# Shaping a nanobody against a Lysobacter LprI-like protein

The starting design is a 118-residue nanobody that rests all three of its binding loops, CDR1 to CDR3, on a largely helical surface. Its target is a lysozyme inhibitor LprI-like N-terminal domain-containing protein from Lysobacter. Every structure and binding change here is computed, not measured.

Target: MIARTALLAGLALAAAGTSARADDIDCDRASATMEIDICMSREYERADAELNDRYKRLREQLQRFEDEVECVACSGMSRMLVEAQRHWIAFRDRDCDAVYAHAADGSGRNQALLECLIEHTRTRTRQLDRRIEPAG

Starting design: QVQLVQSGGGLVQAGGSLRLSCAASVRLSSFTVMGWYRQAPGKQRELVADIFGGDITKYADSGKGRFTISRDNAKNTVYLQMNRLKPEDTAVYYCHALDLVRGFTEAWGQGTQVTVSS

Backbone model:
Amino acid sequence: MIARTALLAGLALAAAGTSARADDIDCDRASATMEIDICMSREYERADAELNDRYKRLREQLQRFEDEVECVACSGMSRMLVEAQRHWIAFRDRDCDAVYAHAADGSGRNQALLECLIEHTRTRTRQLDRRIEPAG
Amino acid sequence: QVQLVQSGGGLVQAGGSLRLSCAASVRLSSFTVMGWYRQAPGKQRELVADIFGGDITKYADSGKGRFTISRDNAKNTVYLQMNRLKPEDTAVYYCHALDLVRGFTEAWGQGTQVTVSS
């Protein structure tokens, strides 16, 4: 594993209009536009992880119900969730692309995108969470 | 680790054209801004153009109307077509990628010299 670009550190310094690195940001103290964008990206990653967890739990719950119940009308519930989630992802992505395009000439365009993604993702998480039965 | 590999560049007469290419070593998220910066001797690195998604572009005034950025998302590649080149376009051109949703991950290409002679 030696194909690393030995010059990246030097080039990054020469590119240095963007001095803050993502792994060094203290989000409790972020004040510059780039620092705020990095912190919002981390927030989106957490929201995305939480959604994926709730999606997995609900999908497994539906599969268990299908496996344990002999009900012709019940078959395919987990598959229907999979299909619904795919359509929801496409909707979110198109909606947030439009938000970015509307803000593309402003300094807040990254923030506008991330805000859109976080809001959609947390809303979907709440929708799925309401369908998950508490552990007994 | 994202690696950006640039190609293109070189020496060209004023009024000529060049096309720069930049390929990412790994698949990037659909929320990645890719673009080009340049740095002339004694000057700060400045944006030339960037693209988000397939068609949301921003151009610096210095190249507007002469430069065109495009992106092939299937190949993880961004292109800069530079037409009607002027001596003041002489610089090292750097490819840049910023993935807004995977930890705000930033990568730079190795740089390529573009020299425009009178």
């Amino acid at each position: 594993m030696i194909a690393r670009t030995a010059l990246l550190a030097g080039l990054a310094l020469a590119a240095a209009g963007t001095s803050a690195r993502a792994d060094d940001i203290d989000c409790d103290r972020a004040s510059a536009t780039m620092e705020i964008d990095i912190c919002m990206s981390r927030e989106y990653e957490r929201a995305d992880a939480e959604l994926n967890d709730r999606y997995k739990r609900l999908r497994e719950q539906l599969q268990r119900f299908e496996d344990e119940v002999e009900c012709v009308a019940c078959s395919g519930m987990s598959r229907m969730l999979v299909e619904a989630q795919r359509h929801w992802i496409a909707f979110r992505d198109r909606d947030c692309d439009a938000v970015y395009a509307h803000a593309a000439d402003g300094s807040g365009r990254n923030q506008a995108l991330l805000e859109c993604l976080i809001e959609h993702t947390r809303t979907r998480t709440r929708q799925l969470d309401r369908r998950i039965e508490p552990a007994g | 680790q994202v690696q950006l590999v640039q190609s293109g560049g070189g020496l060209v007469q004023a009024g000529g054209s060049l096309r720069l290419s930049c390929a990412a070593s790994v698949r990037l998220s659909s929320f990645t801004v890719m673009g080009w910066y340049r740095q002339a001797p004694g000057k700060q690195r400045e944006l030339v153009a960037d693209i988000f998604g397939g068609d949301i572009t921003k151009y610096a005034d210095s190249g507007k109307g002469r430069f065109t950025i495009s992106r092939d998302n299937a190949k993880n590649t961004v292109y800069l077509q530079m037409n009607r080149l002027k001596p003041e376009d002489t610089a090292v051109y750097y490819c840049h990628a910023l993935d807004l949703v995977r930890g705000f991950t930033e990568a730079w290409g190795q740089g390529t010299q573009v020299t425009v002679s009178s």

Numbering is sequential along each chain, not by an antibody scheme. CDR1 sits near target Asp93, CDR2 beside target Tyr100 and Arg109, and CDR3 along the target helix bearing Asp37 and Ser41. Each step makes replacements in the binder's parent sequence, the best design so far.

## Around target Arg109 and Asp93

Step 1. Asp50 in CDR2 forms a salt bridge with target Arg109. Leu100 in CDR3 touches target Asn110 and Leu113 and makes a backbone hydrogen bond to Ser41. How do Asp50 to Trp and Leu100 to Thr alter the interaction?

Prediction: It is greatly diminished, and no reliable pose emerges. Threonine may cover the target leucine poorly, but neither replacement can be blamed separately.

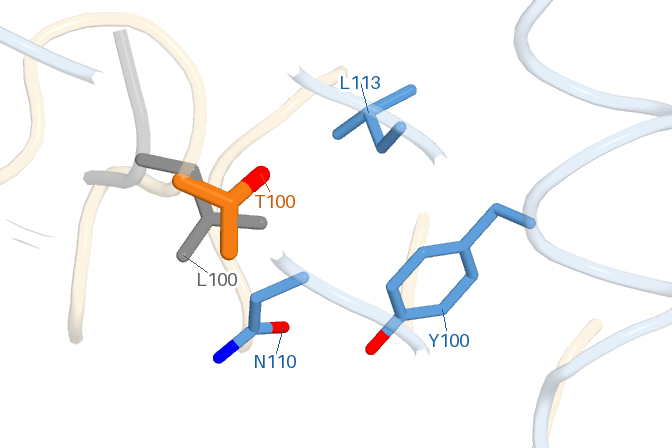
Leu100 to Thr, overlaid on the parent pose by target Tyr100, Asn110 and Leu113, with old side chains gray, new ones orange and target residues blue. These views use one predicted model apiece and draw its polar contacts as dashes; the text goes by what most predictions agree on, which may be fewer bonds.

Step 2. If we introduce Asp50 to Glu, lengthening the acid paired with target Arg109, should the binder improve?

Prediction: Yes, and this becomes the parent sequence. The binder shifts and Glu50 finds no stable partner. The contacts don't explain the gain, but the salt bridge appears dispensable.

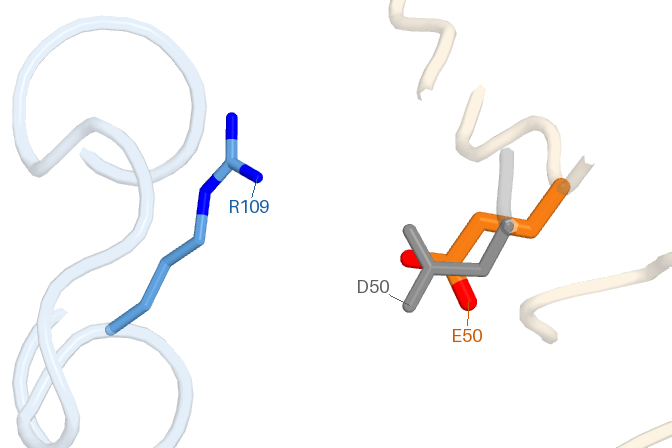
Asp50 to Glu beside target Arg109.

Step 3. Phe31 in CDR1 lies against target Asp93, Leu113 and Leu117, while Glu50 is unpartnered. Could Phe31 to Arg with Glu50 to Trp tighten the hold?

Prediction: Yes, it tightens, and both are carried forward. Arg31 keeps touching target Asp93 and pairs with Asp97, while Trp50 covers target Tyr100, Ala104 and Arg109. As the pose moves, binder Asp55 and Lys58 gain salt bridges to target Arg94 and Asp105, and binder Ile56 reaches target Asp97. Matched charges and a broad ring plausibly both help.

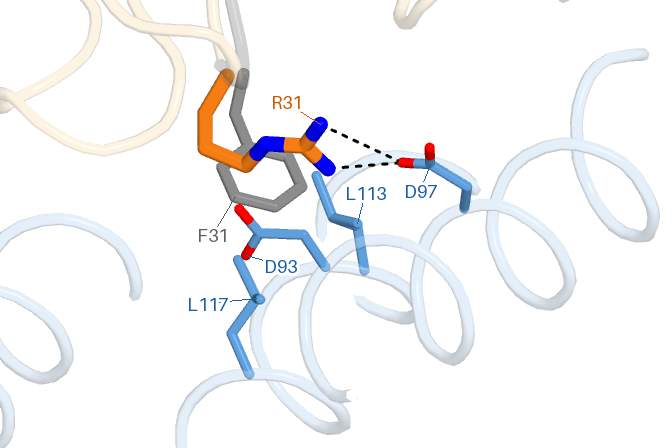
Phe31 to Arg with target Asp93, Asp97, Leu113 and Leu117.

## Target Tyr100 and the Ser41 helix

Step 4. Phe52 in CDR2 rests on target Tyr100 and Leu113, and Leu98 in CDR3 has no lasting contact. Does Phe52 to Tyr with Leu98 to Gln outperform the parent sequence?

Prediction: No, it underperforms badly. Tyr52 adds a hydrogen bond to target Asp97 and Gln98 stays unengaged. The binder shifts and loses its Asp55 salt bridge, perhaps a poor trade.

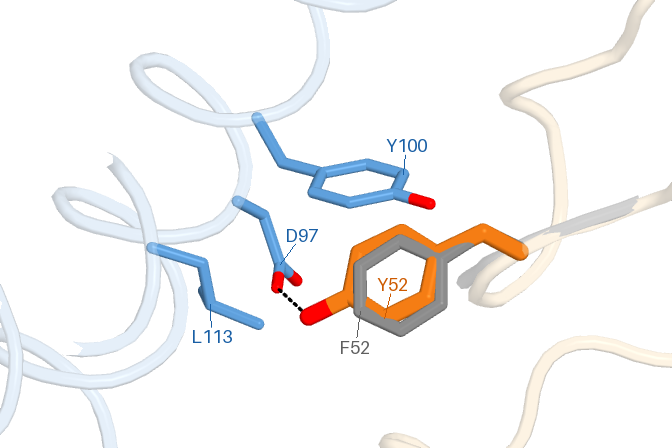
Phe52 to Tyr by target Asp97, Tyr100 and Leu113, with the old binder overlaid on the new pose.

Step 5. Arg31 pairs with target Asp97, which Gly53 grazes. Phe52 meets target Tyr100, and Gly103's backbone bonds to target Ser41. Do Arg31 to Tyr, Phe52 to Tyr, Gly53 to Leu and Gly103 to Tyr reduce binding?

Prediction: Yes, sharply, leaving no dependable pose. Removing a charge and putting bulk in place of two glycines could each hurt.

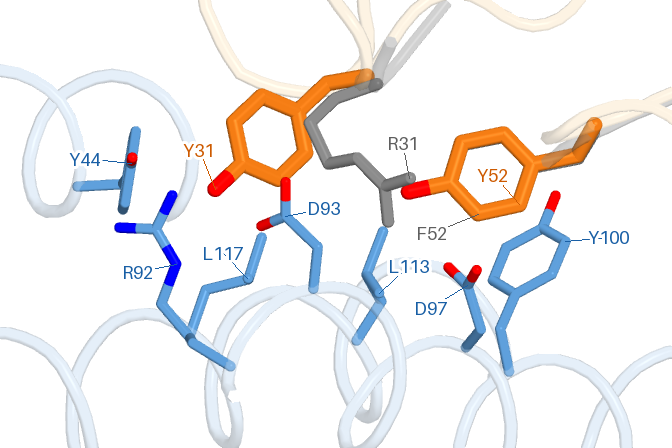
Arg31 to Tyr and Phe52 to Tyr, overlaid on the parent pose near target Asp93, Asp97 and Tyr100.

Step 6. Phe52 and Leu100 share target Tyr100 and Leu113. Arg102 brushes target Ser41 and Glu45, and Gly103 bonds to that serine. What do Phe52 to Trp, Leu100 to Phe, Arg102 to Thr and Gly103 to Ser do to the interaction?

Prediction: They weaken it greatly, and the placement becomes uncertain. Two enlarged side chains may crowd one patch.

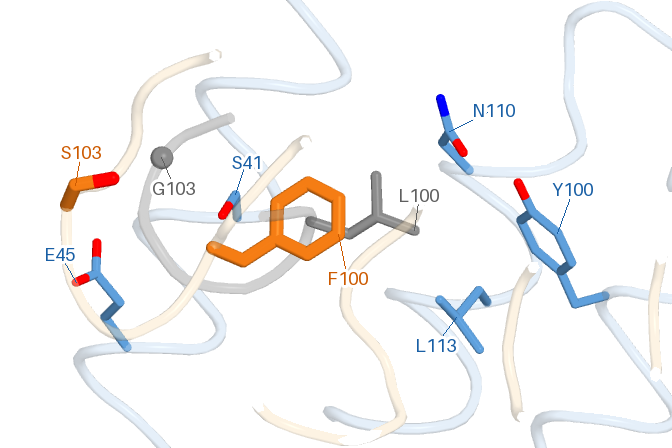
Leu100 to Phe and Gly103 to Ser, overlaid on the parent pose near target Ser41, Tyr100 and Leu113.

Step 7. Gly53 skims target Asp97, Asp55 pairs with target Arg94, and Gly103 bonds to target Ser41. Phe104 spans target Asp37, Ile38, Ser41, Asn110 and Leu114. Should Gly53 to Arg, Asp55 to Trp, Gly103 to Gln and Phe104 to Tyr improve the binder?

Prediction: No, expect a decline. In a shifted pose, Arg53 pairs with target Asp97, Trp55 touches target Ala101, Gln103's backbone bonds to target Glu45, and Tyr104 hydrogen-bonds to target Asp37 and Asn110. These gains may not repay the lost Arg94 and Leu114 contacts.

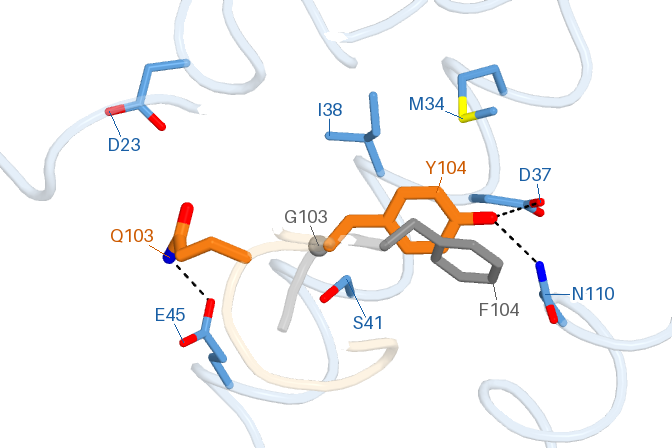
Phe104 to Tyr and Gly103 to Gln near target Asp37, Ser41, Glu45 and Asn110.

Step 8. Could Phe52 to Tyr alone, adding a hydroxyl to the ring on target Tyr100 and Leu113, give a tighter hold?

Prediction: No, a looser one. Again the bond to target Asp97 appears as the binder moves and the Asp55 salt bridge goes. The decline is milder than in step 4, suggesting that Gln98 added a cost there.

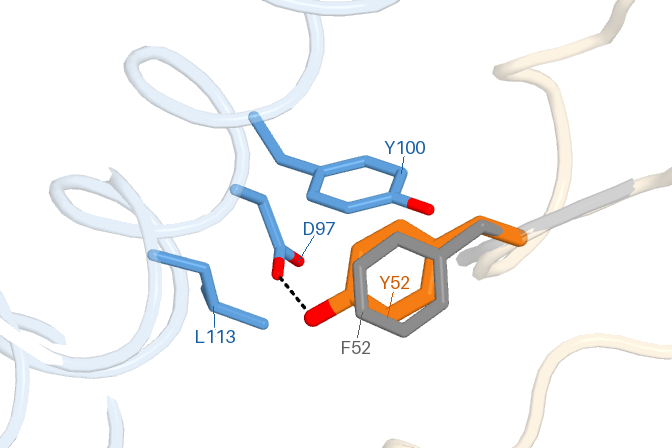
Phe52 to Tyr by target Asp97, Tyr100 and Leu113, with the old binder superimposed on the new pose.

Step 9. Ser30 in CDR1 grazes target Asp93, and Phe104 reaches from target Ile38 to Leu114. Does Ser30 to Ala with Phe104 to Tyr beat the parent sequence?

Prediction: No, it falls short. Ala30 loses touch, and Tyr104 moves toward target Met34, leaving Asn110 and Leu114. Gly103 gains a backbone bond to target Glu45, but Ile56 and Leu100 slip off target Tyr100 and the Asp55 bridge breaks, which may explain the decline.

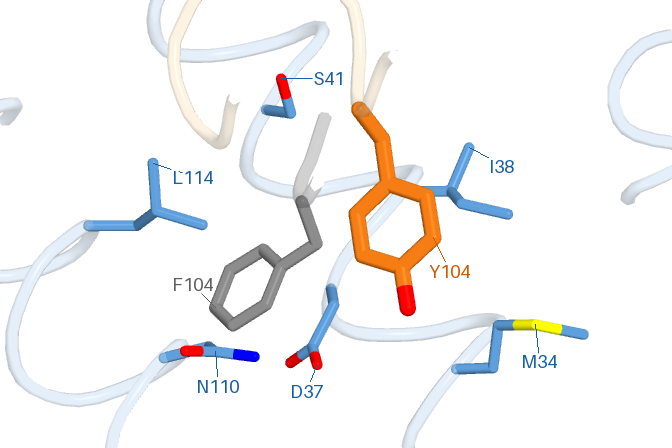
Phe104 to Tyr among target Met34, Asp37, Ile38 and Leu114.

Step 10. Gly103 bonds to target Ser41 through its backbone. Does Gly103 to Ala reduce binding?

Prediction: Yes, it does. The bond survives, but the pose shifts and the Asp55 bridge is lost. Even a methyl group may disturb a loop that relies on glycine's flexibility.

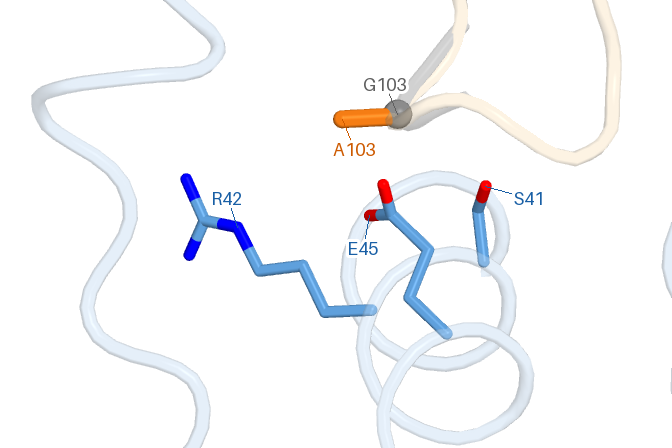
Gly103 to Ala near target Ser41, Arg42 and Glu45, with the old binder overlaid on the new pose.

Step 11. Leu98 has no regular partner, and Phe104 lies across target Ile38, Asn110 and Leu114. How do Leu98 to Gln and Phe104 to Tyr change the interaction?

Prediction: It is diminished. Gln98 hydrogen-bonds to target Asn110, Tyr104 turns toward target Met34, and Gly103 swaps target Ser41 for Glu45. Leu100 leaves target Tyr100, so the new bond may come at the expense of packing.

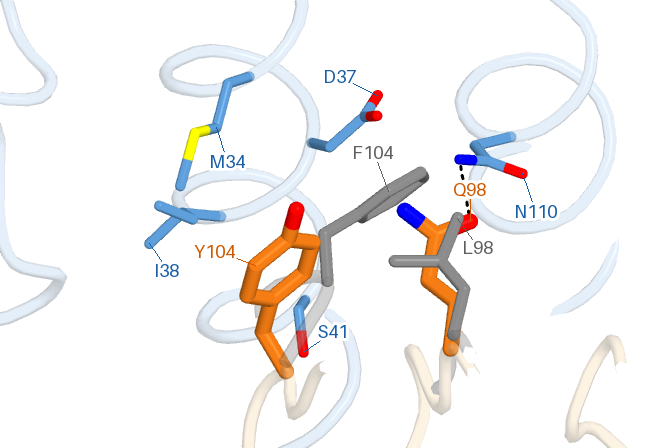
Phe104 to Tyr and Leu98 to Gln near target Met34, Ile38 and Asn110, with the old binder overlaid on the new pose.

## Within and between the loops

Step 12. Asp99 in CDR3 makes no sustained contact with the target. Should we expect Asp99 to Leu to help?

Prediction: No, expect a steep decline, with no trustworthy pose. Target contacts don't explain this; the aspartate may support the loop's shape.

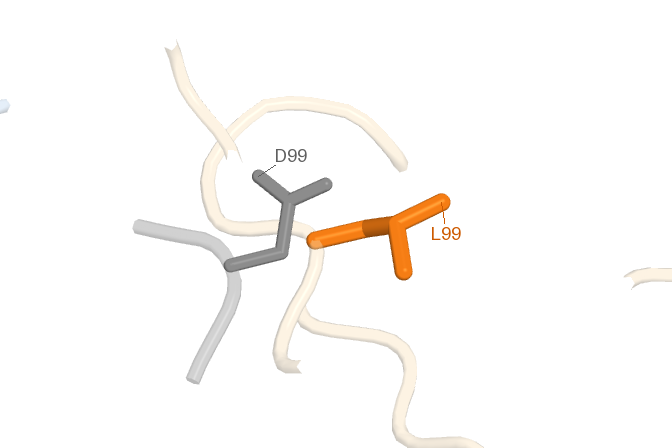
Asp99 to Leu, with no target residue near enough to draw.

Step 13. Arg31 pairs with target Asp97, Val33 brushes target Tyr100, and Gly103 and Phe104 meet target Ser41. Could Arg31 to Lys, Val33 to Ile, Gly103 to Ile and Phe104 to Ala strengthen the hold?

Prediction: No, it is far looser, and no pose is convincing. Losing the glycine and the large ring is a plausible cause, though neither is isolated.

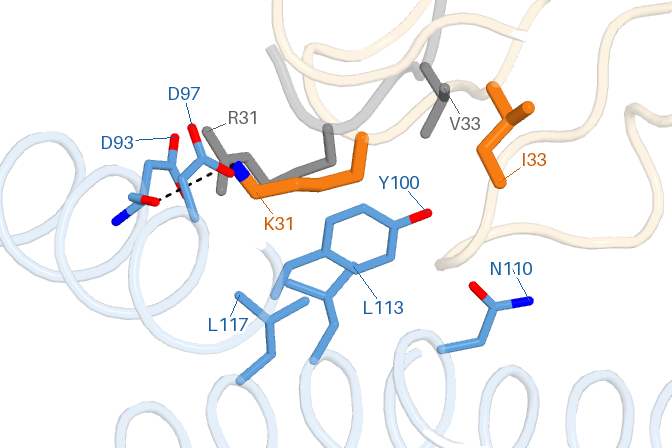
Arg31 to Lys and Val33 to Ile near target Asp93, Asp97 and Tyr100.

Step 14. Phe52 and Leu100 both cover target Tyr100 and Leu113. Does Phe52 to Ser with Leu100 to Arg outperform the parent sequence?

Prediction: No, it does much worse, without a reliable pose. A small polar group and a charge probably suit this oily patch poorly.

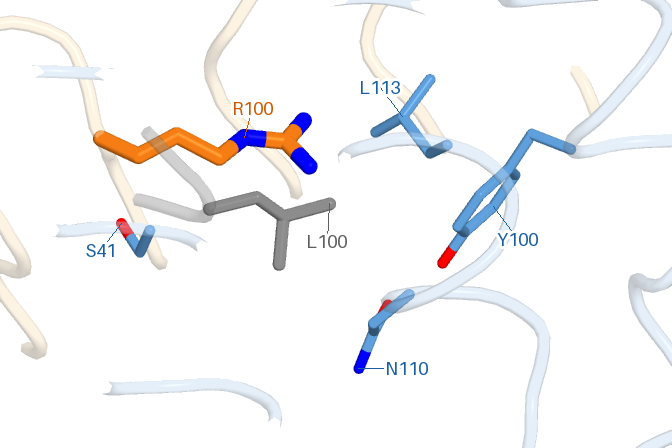
Leu100 to Arg, overlaid on the parent pose by target Ser41, Tyr100, Asn110 and Leu113.

Step 15. Ser30 and Arg31 meet target Asp93, Phe52 meets target Tyr100, and Thr105 in CDR3 is unengaged. Do Ser30 to Ala, Arg31 to Phe, Phe52 to Ile and Thr105 to Ala reduce binding?

Prediction: Yes, heavily, and the pose becomes uncertain. Arg31's salt bridge and the ring at 52 are both removed, and either could matter.

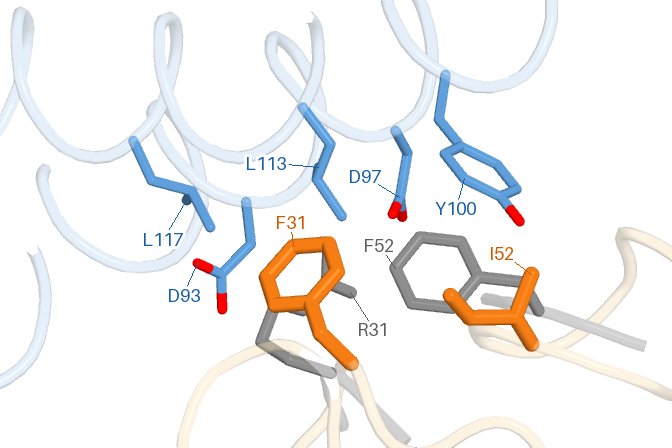
Arg31 to Phe and Phe52 to Ile near target Asp97, Tyr100 and Leu113.

Step 16. How does Phe52 to His, changing only the ring against target Tyr100 and Leu113, affect the interaction?

Prediction: It is greatly weakened, with no dependable placement. Histidine is probably too small and polar for this surface.

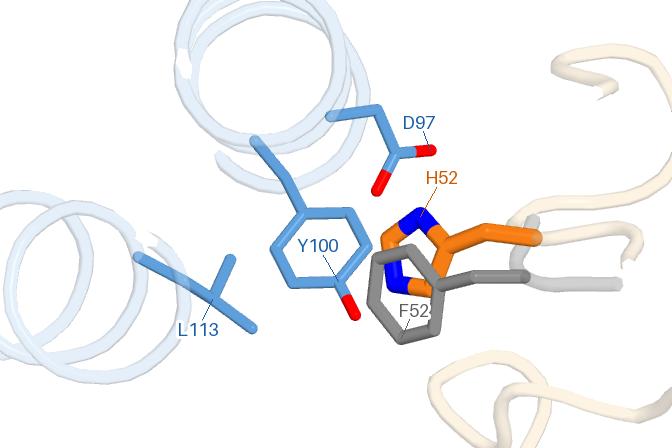
Phe52 to His with target Asp97, Tyr100 and Leu113.

Step 17. Val33 in CDR1 grazes target Tyr100, Phe52 rests on it, Thr57 in CDR2 is unpartnered, and Phe104 spans target Ile38 and Leu114. Should Val33 to Asn, Phe52 to Tyr, Thr57 to Ile and Phe104 to Tyr improve the binder?

Prediction: Yes, and all four are kept. Asn33 hydrogen-bonds to target Tyr100, while Ile57 stays unengaged. Tyr52 keeps its packing without bonding to target Asp97, and the Asp55 bridge survives. Tyr104 touches target Asp37 and Ile38 and bonds to Ser41 through its backbone. Leu100 trades target Tyr100 and Leu113 for Leu114, and Gly103 switches to target Glu45. Arg31 comes near the like charge of target Arg94. Both tyrosines appeared in weaker variants, so the combination seems to matter, and no single replacement earns the credit.

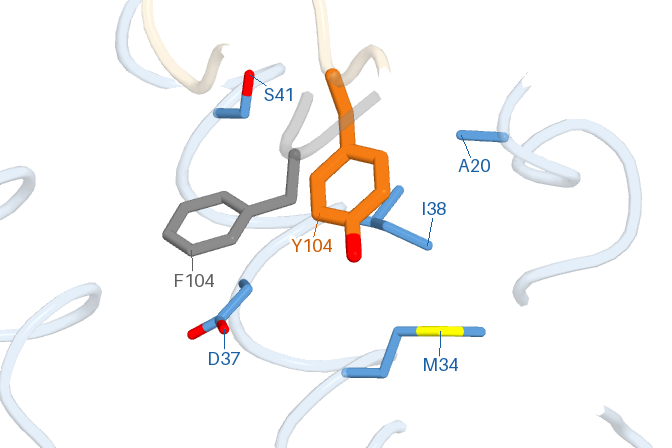
Phe104 to Tyr by target Met34, Asp37, Ile38 and Ser41, with the old binder overlaid on the new pose.

## The whole interface

The best design combines steps 2, 3 and 17. It is predicted to bind far better than the start, with a confidently modelled interface.

Final design: QVQLVQSGGGLVQAGGSLRLSCAASVRLSSRTNMGWYRQAPGKQRELVAWIYGGDIIKYADSGKGRFTISRDNAKNTVYLQMNRLKPEDTAVYYCHALDLVRGYTEAWGQGTQVTVSS

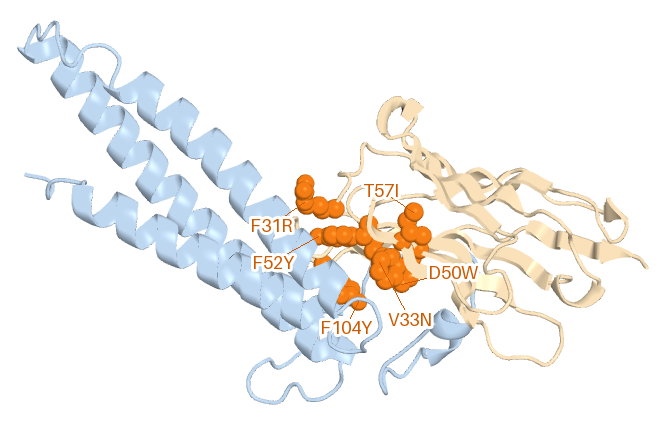
The final complex, with the target pale blue, the binder pale orange and side chains that differ from the start as orange spheres.

The predictions favor a hydrophobic center on target Tyr100 and Leu113, supplied by binder Trp50, Ile56 and a six-membered ring at 52, with Asn33 as a hydrogen-bonding neighbor. Around it they favor complementary charges: binder Arg31, Asp55 and Lys58 facing target Asp97, Arg94 and Asp105. In CDR3 they favor leucine at 100, valine at 101 against target Tyr44, glycine at 103 and an aromatic at 104, with backbone bonds to target Ser41 and Glu45.

They argue against histidine at 52, a side chain at 103, leucine in place of Asp99, and new hydrogen bonds that cost existing packing or the Asp55 salt bridge. Tyrosine at 52 and 104 is favored only together, alongside Asn33 and Ile57.